# A nanobody against SDH assembly factor 2

The starting design is a nanobody that lays its three CDR loops, and part of its framework, across a largely helical surface of SDH assembly factor 2 from Panagrolaimomorpha.

Target sequence: MIAMQLRGVVNLTTKLAGRTFSAAGTAGRNNIEEQRSRLLYQSKKRGILENDIIIGGFAEKTLPFLNQEQLDAYDRIINGGHMEWDLFYYVSGKKAAPKDLQDCSVFQIMVQYANEKKQ

Starting nanobody: QLQLVETGGGLVKPGGSLRLSCVVSGFSIVFTLMAWVRQAPGKELEWVSDINQLNGEIYYADSVKGRFTISTDNAKNTLYLQMSSLKPEDTAVYYCARLKSADTVEFDYWGQGTQVTVSS

This is the structural model for those sequences.
Amino acid sequence: MIAMQLRGVVNLTTKLAGRTFSAAGTAGRNNIEEQRSRLLYQSKKRGILENDIIIGGFAEKTLPFLNQEQLDAYDRIINGGHMEWDLFYYVSGKKAAPKDLQDCSVFQIMVQYANEKKQ
Amino acid sequence: QLQLVETGGGLVKPGGSLRLSCVVSGFSIVFTLMAWVRQAPGKELEWVSDINQLNGEIYYADSVKGRFTISTDNAKNTLYLQMSSLKPEDTAVYYCARLKSADTVEFDYWGQGTQVTVSS
Repeated sequence: MIAMQLRGVVNLTTKLAGRTFSAAGTAGRNNIEEQRSRLLYQSKKRGILENDIIIGGFAEKTLPFLNQEQLDAYDRIINGGHMEWDLFYYVSGKKAAPKDLQDCSVFQIMVQYANEKKQ
Repeated sequence: QLQLVETGGGLVKPGGSLRLSCVVSGFSIVFTLMAWVRQAPGKELEWVSDINQLNGEIYYADSVKGRFTISTDNAKNTLYLQMSSLKPEDTAVYYCARLKSADTVEFDYWGQGTQVTVSS
């Protein structure tokens, strides 16, 4: 097995139409990409180093794979007026998050990411 | 060190079943898009199925829909492909792979592959 030859860009000639269209409809595609770009920038520019790393790292890894509803939820989490240290403590599990965050599936994924990054 | 290791291939009669496994180390499969891709002898690579656990989406190629099931065991960081009603056309080397994003057809990591042979 030649791992180096299998890395990088591999352009499959097989039909991937089903997978390609799973992300969004035609009208929503540009809006989603603009939202992803904005959220990535905002995630990496939090104002405390701990959140630049944890929230920025989460965004780099996951934003390409979130659907519109999840992106909107993430937007509300990181732009919803929480103090940066409170966000850090909520995501890291050092402080109990408000119930609306606890019930949010995207927030739950952020907590899981933070726990796995620590290990 | 990132590593994807496929197992479970073998020789099986038409109509039979196999379960392929891909044990992943070096990253968590929960936060990525994982796929099965196959290559029959003398043919180009063919996407088979993918799973995105972040948004809950699962897709199959038309040629395997209804016969193959992709799944995961997150505790073992393992991707599966349950293959049923196997046909000679399913004969191929099967690879698990990680996609760089849902927006491209780029794969950044591949396993070594496992041979599946469907023959009388």

Numbering runs sequentially along each chain, without an antibody scheme. All structures and binding effects here come from computation, not experiment.

In CDR1, binder Phe31 rests against target helices, while Leu33 and CDR2 gather around target Phe65. Binder Asp50 and Tyr59 meet target Arg19, CDR3 reaches target Pro64 and Arg36, and the framework lies along the target's N-terminal stretch. Each design makes one mutation in the incumbent, the best binder so far.

## CDR1 and CDR3

Phe31→His replaces a ring that touches target Lys61, Thr62, Ile109, Gln112, Tyr113 and Glu116. The modelled interaction gets weaker, and Phe stays. No reliable pose emerges, but a smaller, more polar ring probably suits the carbon-rich parts of these side chains less well.

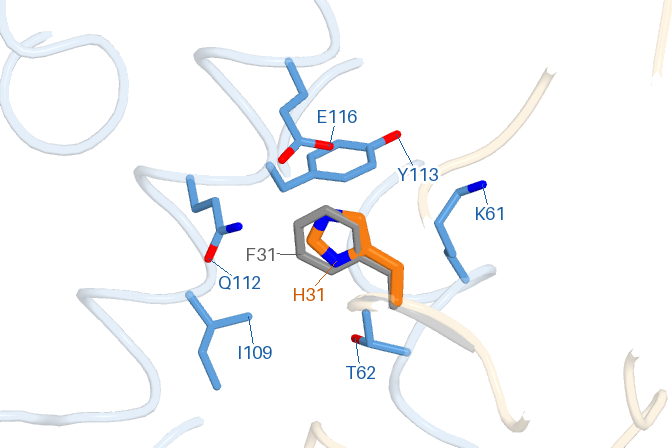
Phe31→His overlaid on the incumbent's pose near target Ile109 and Tyr113, with the old side chain gray, the new one orange and target residues blue. Each close-up shows one of several predicted models, with close polar atoms joined by dashes; only those that persist from model to model count as bonds in the text.

Glu106→Arg reverses the charge of a CDR3 residue with no consistent target partner. By the model, binding is about as likely as before, so the incumbent stands. The arginine reaches target Val9 while binder Ser101 leaves target Pro64, possibly an even trade.

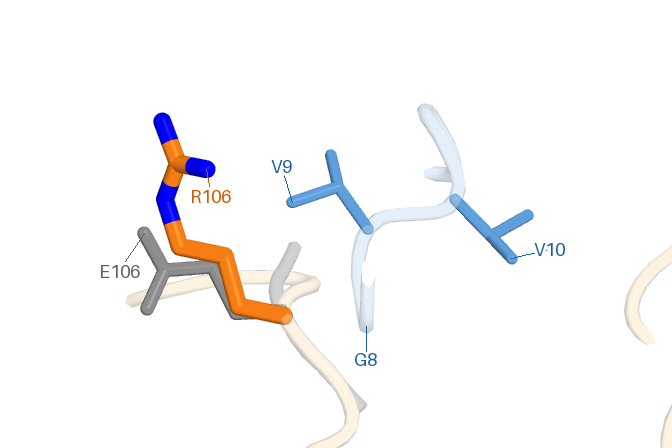
Glu106→Arg with target Gly8, Val9 and Val10.

Phe31→Pro takes the aromatic ring away from target Ile109 and Tyr113. This design is less likely to bind, by the model, and is dropped. Its placement is uncertain; proline presumably lacks the reach to cover the patch and may also distort the loop.

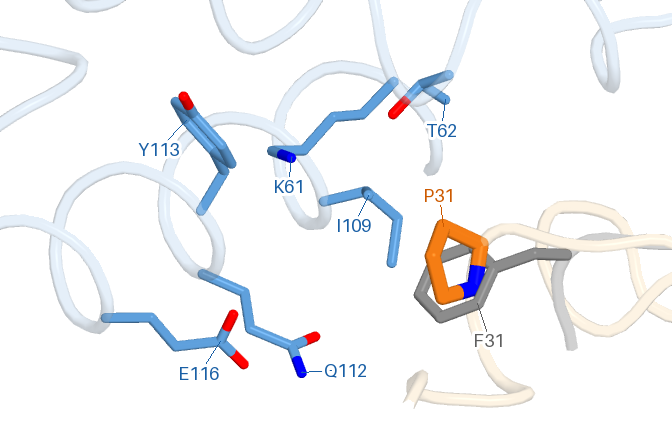
Phe31→Pro with target Ile109, Gln112 and Tyr113.

Ala102→Leu enlarges a residue that only grazes target Arg19, Pro64 and Phe65. The modelled interaction hardly changes, and Ala remains. Leucine contacts target Phe65 and forms a main-chain hydrogen bond with target Pro64, but the binder moves, which may offset those gains.

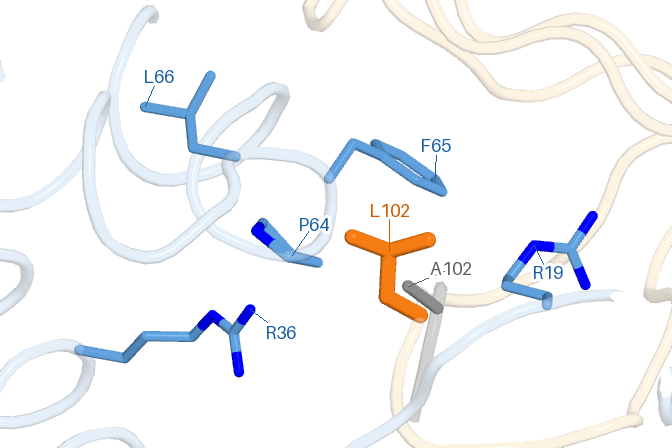
Ala102→Leu with target Arg19, Pro64 and Phe65.

Glu106→Asp shortens the unpartnered acid. The model finds binding about equally likely, leaving the incumbent in place. Aspartate finds no partner either; elsewhere, binder Val105 meets target Lys15 and binder Ser28 loses its hydrogen bond to target Glu116. Position 106 seems to contribute little.

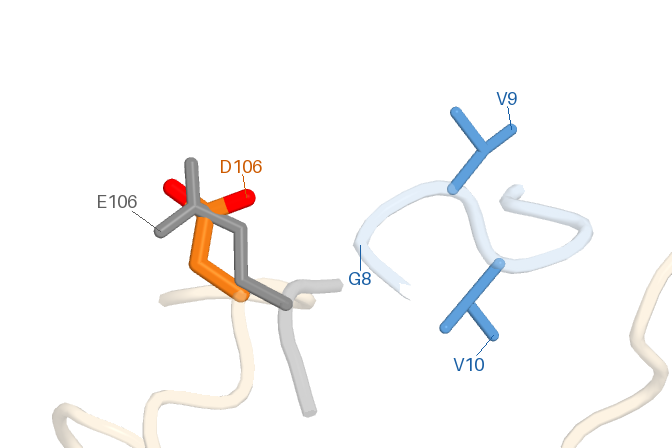
Glu106→Asp with target Gly8, Val9 and Val10.

Phe31→Leu puts a branched hydrophobe where the ring meets target Ile109 and Tyr113. The result is a weaker modelled interaction, so Phe is kept. Without a dependable pose the reason is tentative, but hydrophobicity alone appears insufficient.

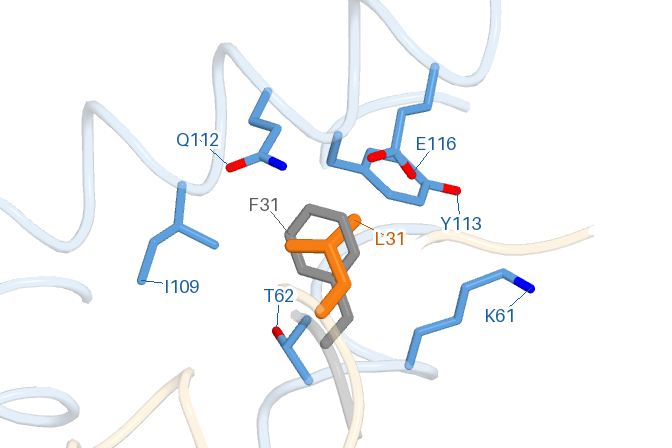
Phe31→Leu with target Ile109, Tyr113 and Glu116.

Ser101→Ala removes a hydroxyl beside target Pro64. Modelled binding holds roughly level, and the mutation is not adopted. Alanine keeps that contact, suggesting the hydroxyl is dispensable. In the adjusted pose, binder Trp47 picks up target Ala17, and binder Val105 target Thr14.

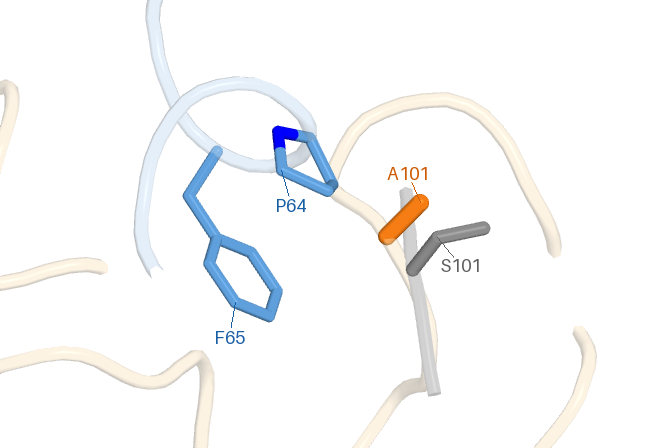
Ser101→Ala with target Pro64 and Phe65.

## The loops around target Phe65

Leu54→Pro alters a CDR2 residue that touches target Thr62, Phe65, Leu66 and Ile109 and hydrogen-bonds through its backbone to target Gln70. The modelled interaction gets stronger, and this design becomes the incumbent. Proline keeps Thr62, Phe65 and the hydrogen bond, while the binder resettles and its Phe31 leaves target Thr62. Contacts alone do not explain the gain; proline may stiffen the loop in a suitable shape.

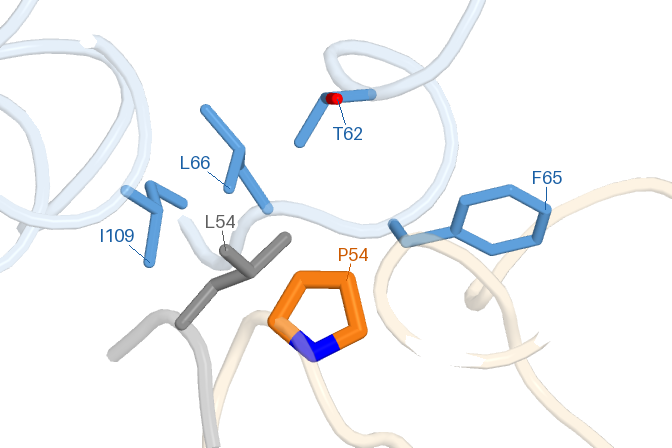
Leu54→Pro with target Thr62, Phe65, Leu66 and Ile109.

Phe31→Glu introduces an acid where the ring now lies against target Gln112, Tyr113 and Glu116. Binding becomes far less likely, by the model, and the design is discarded. It cannot be placed with confidence. Lost packing and repulsion from Glu116 are both plausible causes.

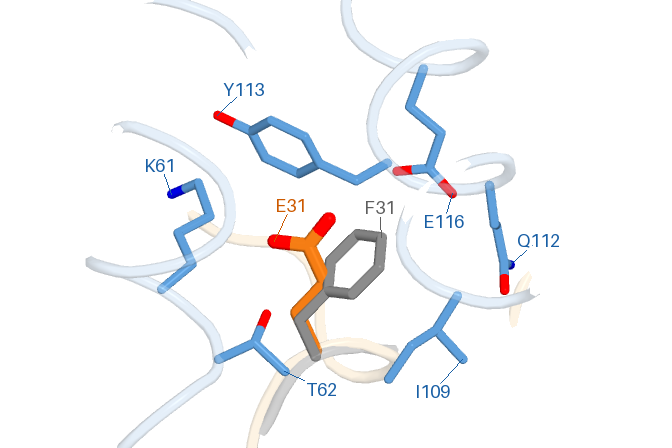
Phe31→Glu overlaid on the incumbent's pose near target Gln112, Tyr113 and Glu116.

Phe107→Ala removes a CDR3 ring that touches target Leu6. Little happens to the strength of the modelled interaction, so Phe107 stays. Alanine makes no lasting contact, and a change of pose brings binder Phe31 onto target Lys61. The Leu6 contact looks peripheral.

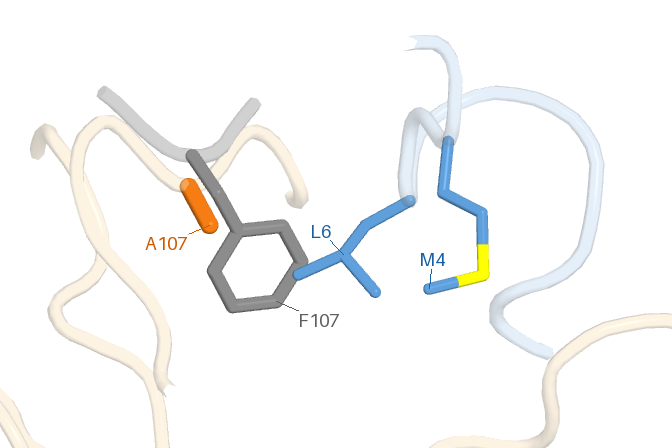
Phe107→Ala with target Met4 and Leu6.

Leu33→Ala trims a CDR1 side chain resting on target Phe65. By the model, this design is more likely to bind, and Ala33 joins Pro54 in the incumbent. Alanine still touches Phe65, and as the binder repositions, its Thr32 does too, while its Trp47 gains target Thr14 and Lys15. Less bulk probably lets the surfaces settle closer.

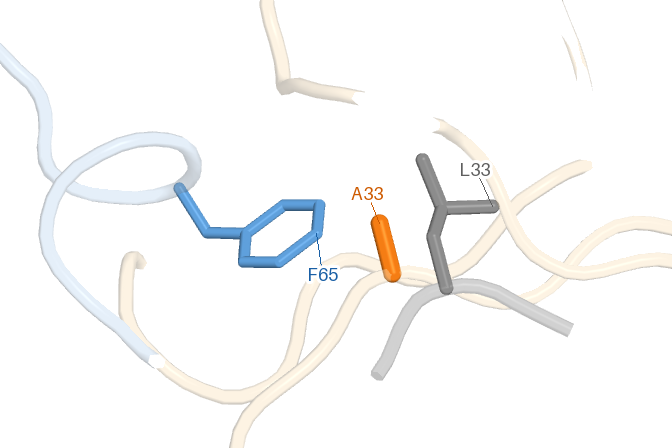
Leu33→Ala with target Phe65.

Pro54→Tyr sets a large aromatic where proline meets target Thr62, Phe65 and Gln70. The modelled interaction weakens, and Pro is retained. Tyrosine keeps those partners and adds target Ile109, while binder Asn55 and Glu57 gain hydrogen bonds to target Gln70 and Asn67. However, binder Ser28, Phe31 and Thr32 lose target Glu116, Tyr113 and Phe65, respectively. Bulk here may come at CDR1's expense, consistent with leucine also trailing proline.

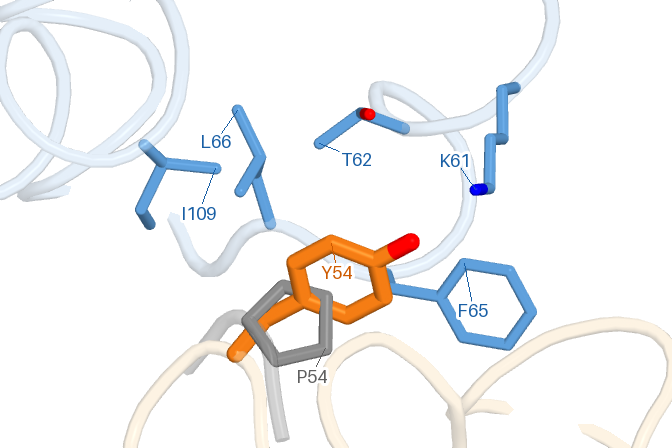
Pro54→Tyr with target Thr62, Phe65 and Ile109.

## Charged residues around the interface

Thr104→Asp places a negative charge where the binder only brushes target Lys15. The model rates binding about as likely, and the incumbent is unchanged. Aspartate remains at the margin of Lys15 and forms no salt bridge, which may be why; binder Trp110 additionally touches target Met4.

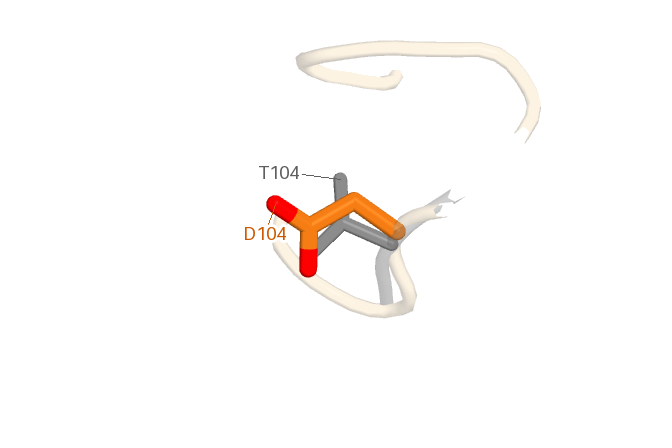
Thr104→Asp, with no target residue near enough to draw.

Ser28→Arg lengthens a CDR1 residue that hydrogen-bonds to target Glu116. A stronger modelled interaction follows, and Arg28 is carried forward. Arginine lies against Glu116 and forms a salt bridge with it, so opposite charge and added packing probably both help.

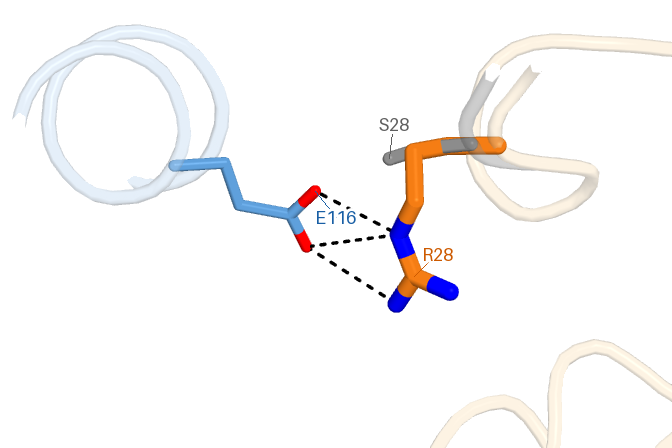
Ser28→Arg with target Glu116.

Asp103→Pro removes an acid that pairs with target Arg36 but also sits near the like charge of target Glu33. The design is less likely to bind, by the model, so Asp stays. Proline has no stable partner, and the displaced binder gains target Leu16 through Trp47 while its Val105 loses target Lys15. The salt bridge apparently outweighs the repulsion, though backbone strain could contribute.

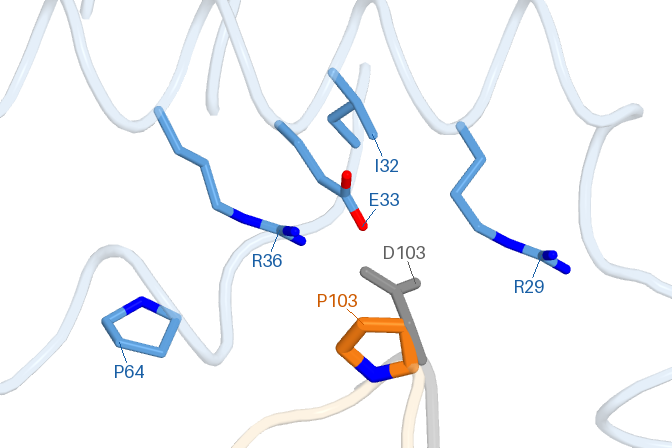
Asp103→Pro with target Glu33, Arg36 and Pro64.

## Target Arg19 and the neighboring helices

Asn52→Tyr enlarges a CDR2 residue that nestles against target Phe65 and hydrogen-bonds to its backbone. The modelled interaction gets much weaker, and the incumbent holds. Tyrosine bonds instead to target Lys15 and Arg19; binder Asp50 loses its salt bridge to Arg19, and binder Tyr95 leaves target Arg7. The new hydrogen bonds seem a poor exchange for the network they disrupt.

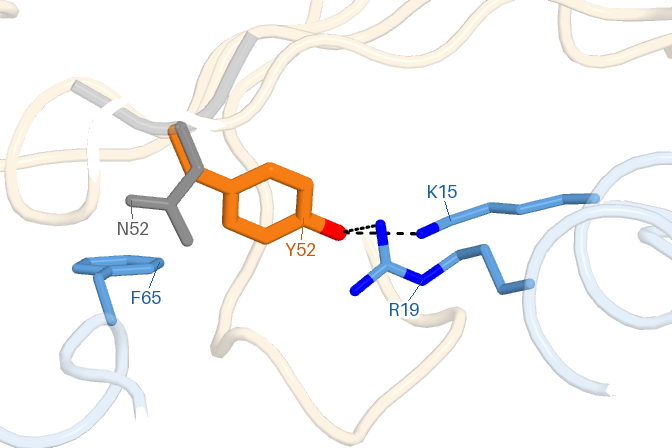
Asn52→Tyr with target Lys15, Arg19 and Phe65.

Tyr59→Pro replaces a ring lying against target Arg19. By the model, binding is far less likely, so Tyr remains. Proline makes no persistent contact, binder Phe31 loses target Ile109, and binder Asn55 loses target Asn67. Besides uncovering the arginine, proline may disturb the strand supporting CDR2.

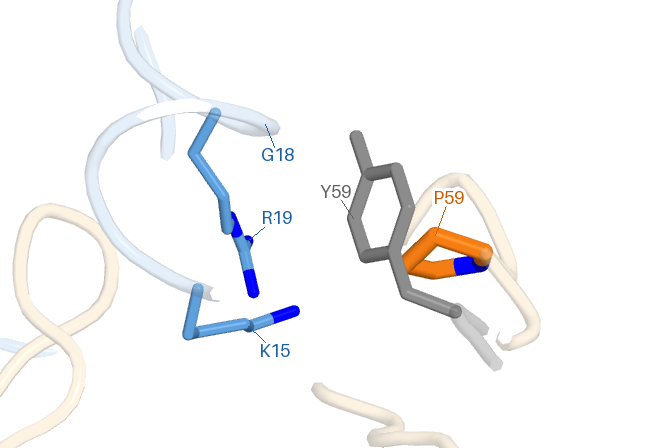
Tyr59→Pro with target Lys15, Gly18 and Arg19.

Phe31→Met substitutes a flexible chain for the ring touching target Ile109, Gln112, Tyr113 and Glu116. The modelled interaction weakens sharply, and the mutation is set aside. Methionine keeps all but Glu116, and binder Glu44 gains a hydrogen bond to target Asn11. Such modest changes hardly explain the drop; a broad, rigid, nonpolar face may be what every replacement here lacks.

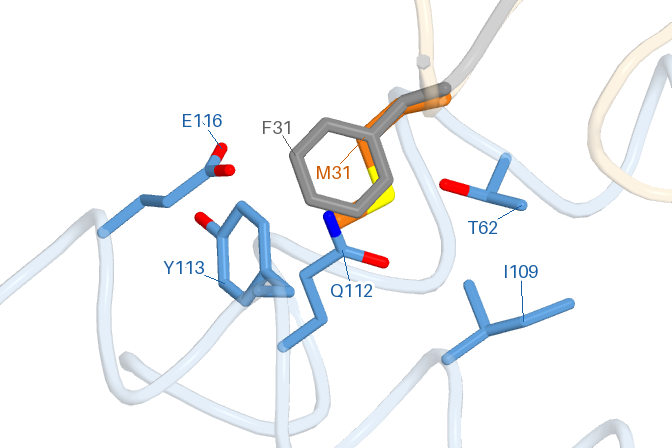
Phe31→Met with target Ile109, Gln112, Tyr113 and Glu116.

## The whole interface

The best design combines Ser28→Arg, Leu33→Ala and Leu54→Pro. By the model, it is far more likely to bind than the start, and its interface is predicted with confidence.

Final nanobody: QLQLVETGGGLVKPGGSLRLSCVVSGFRIVFTAMAWVRQAPGKELEWVSDINQPNGEIYYADSVKGRFTISTDNAKNTLYLQMSSLKPEDTAVYYCARLKSADTVEFDYWGQGTQVTVSS

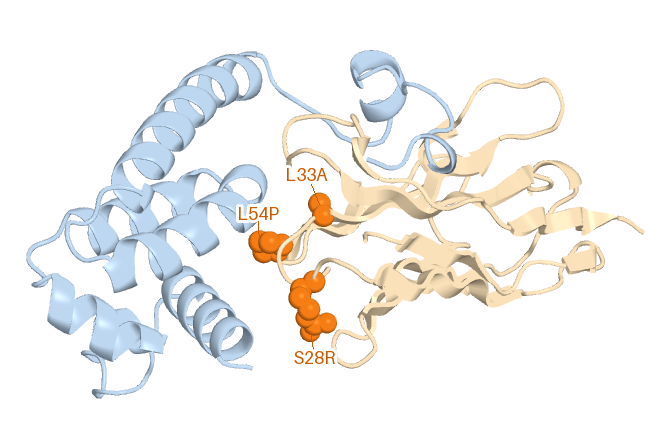
The final complex, with the target pale blue, the binder pale orange and the side chains that differ from the start as orange spheres.

The predictions favor a binder with phenylalanine at 31 against the target helix bearing Ile109 and Tyr113, and a long, positive side chain at 28 to pair with target Glu116. Around target Phe65 they favor compact binder residues: alanine at 33, proline at 54 and a hydrogen-bonding asparagine at 52. They also favor keeping binder Tyr59 and Asp50 on target Arg19, though Asp50 itself is not varied, and binder Asp103 on target Arg36.

Binder positions 101, 102, 104, 106 and 107 tolerate the substitutions tried without predicted benefit. What the predictions discourage is replacing the ring at 31, especially with an acid or methionine, adding bulk at 33, 52 or 54, and putting proline at 59 or 103.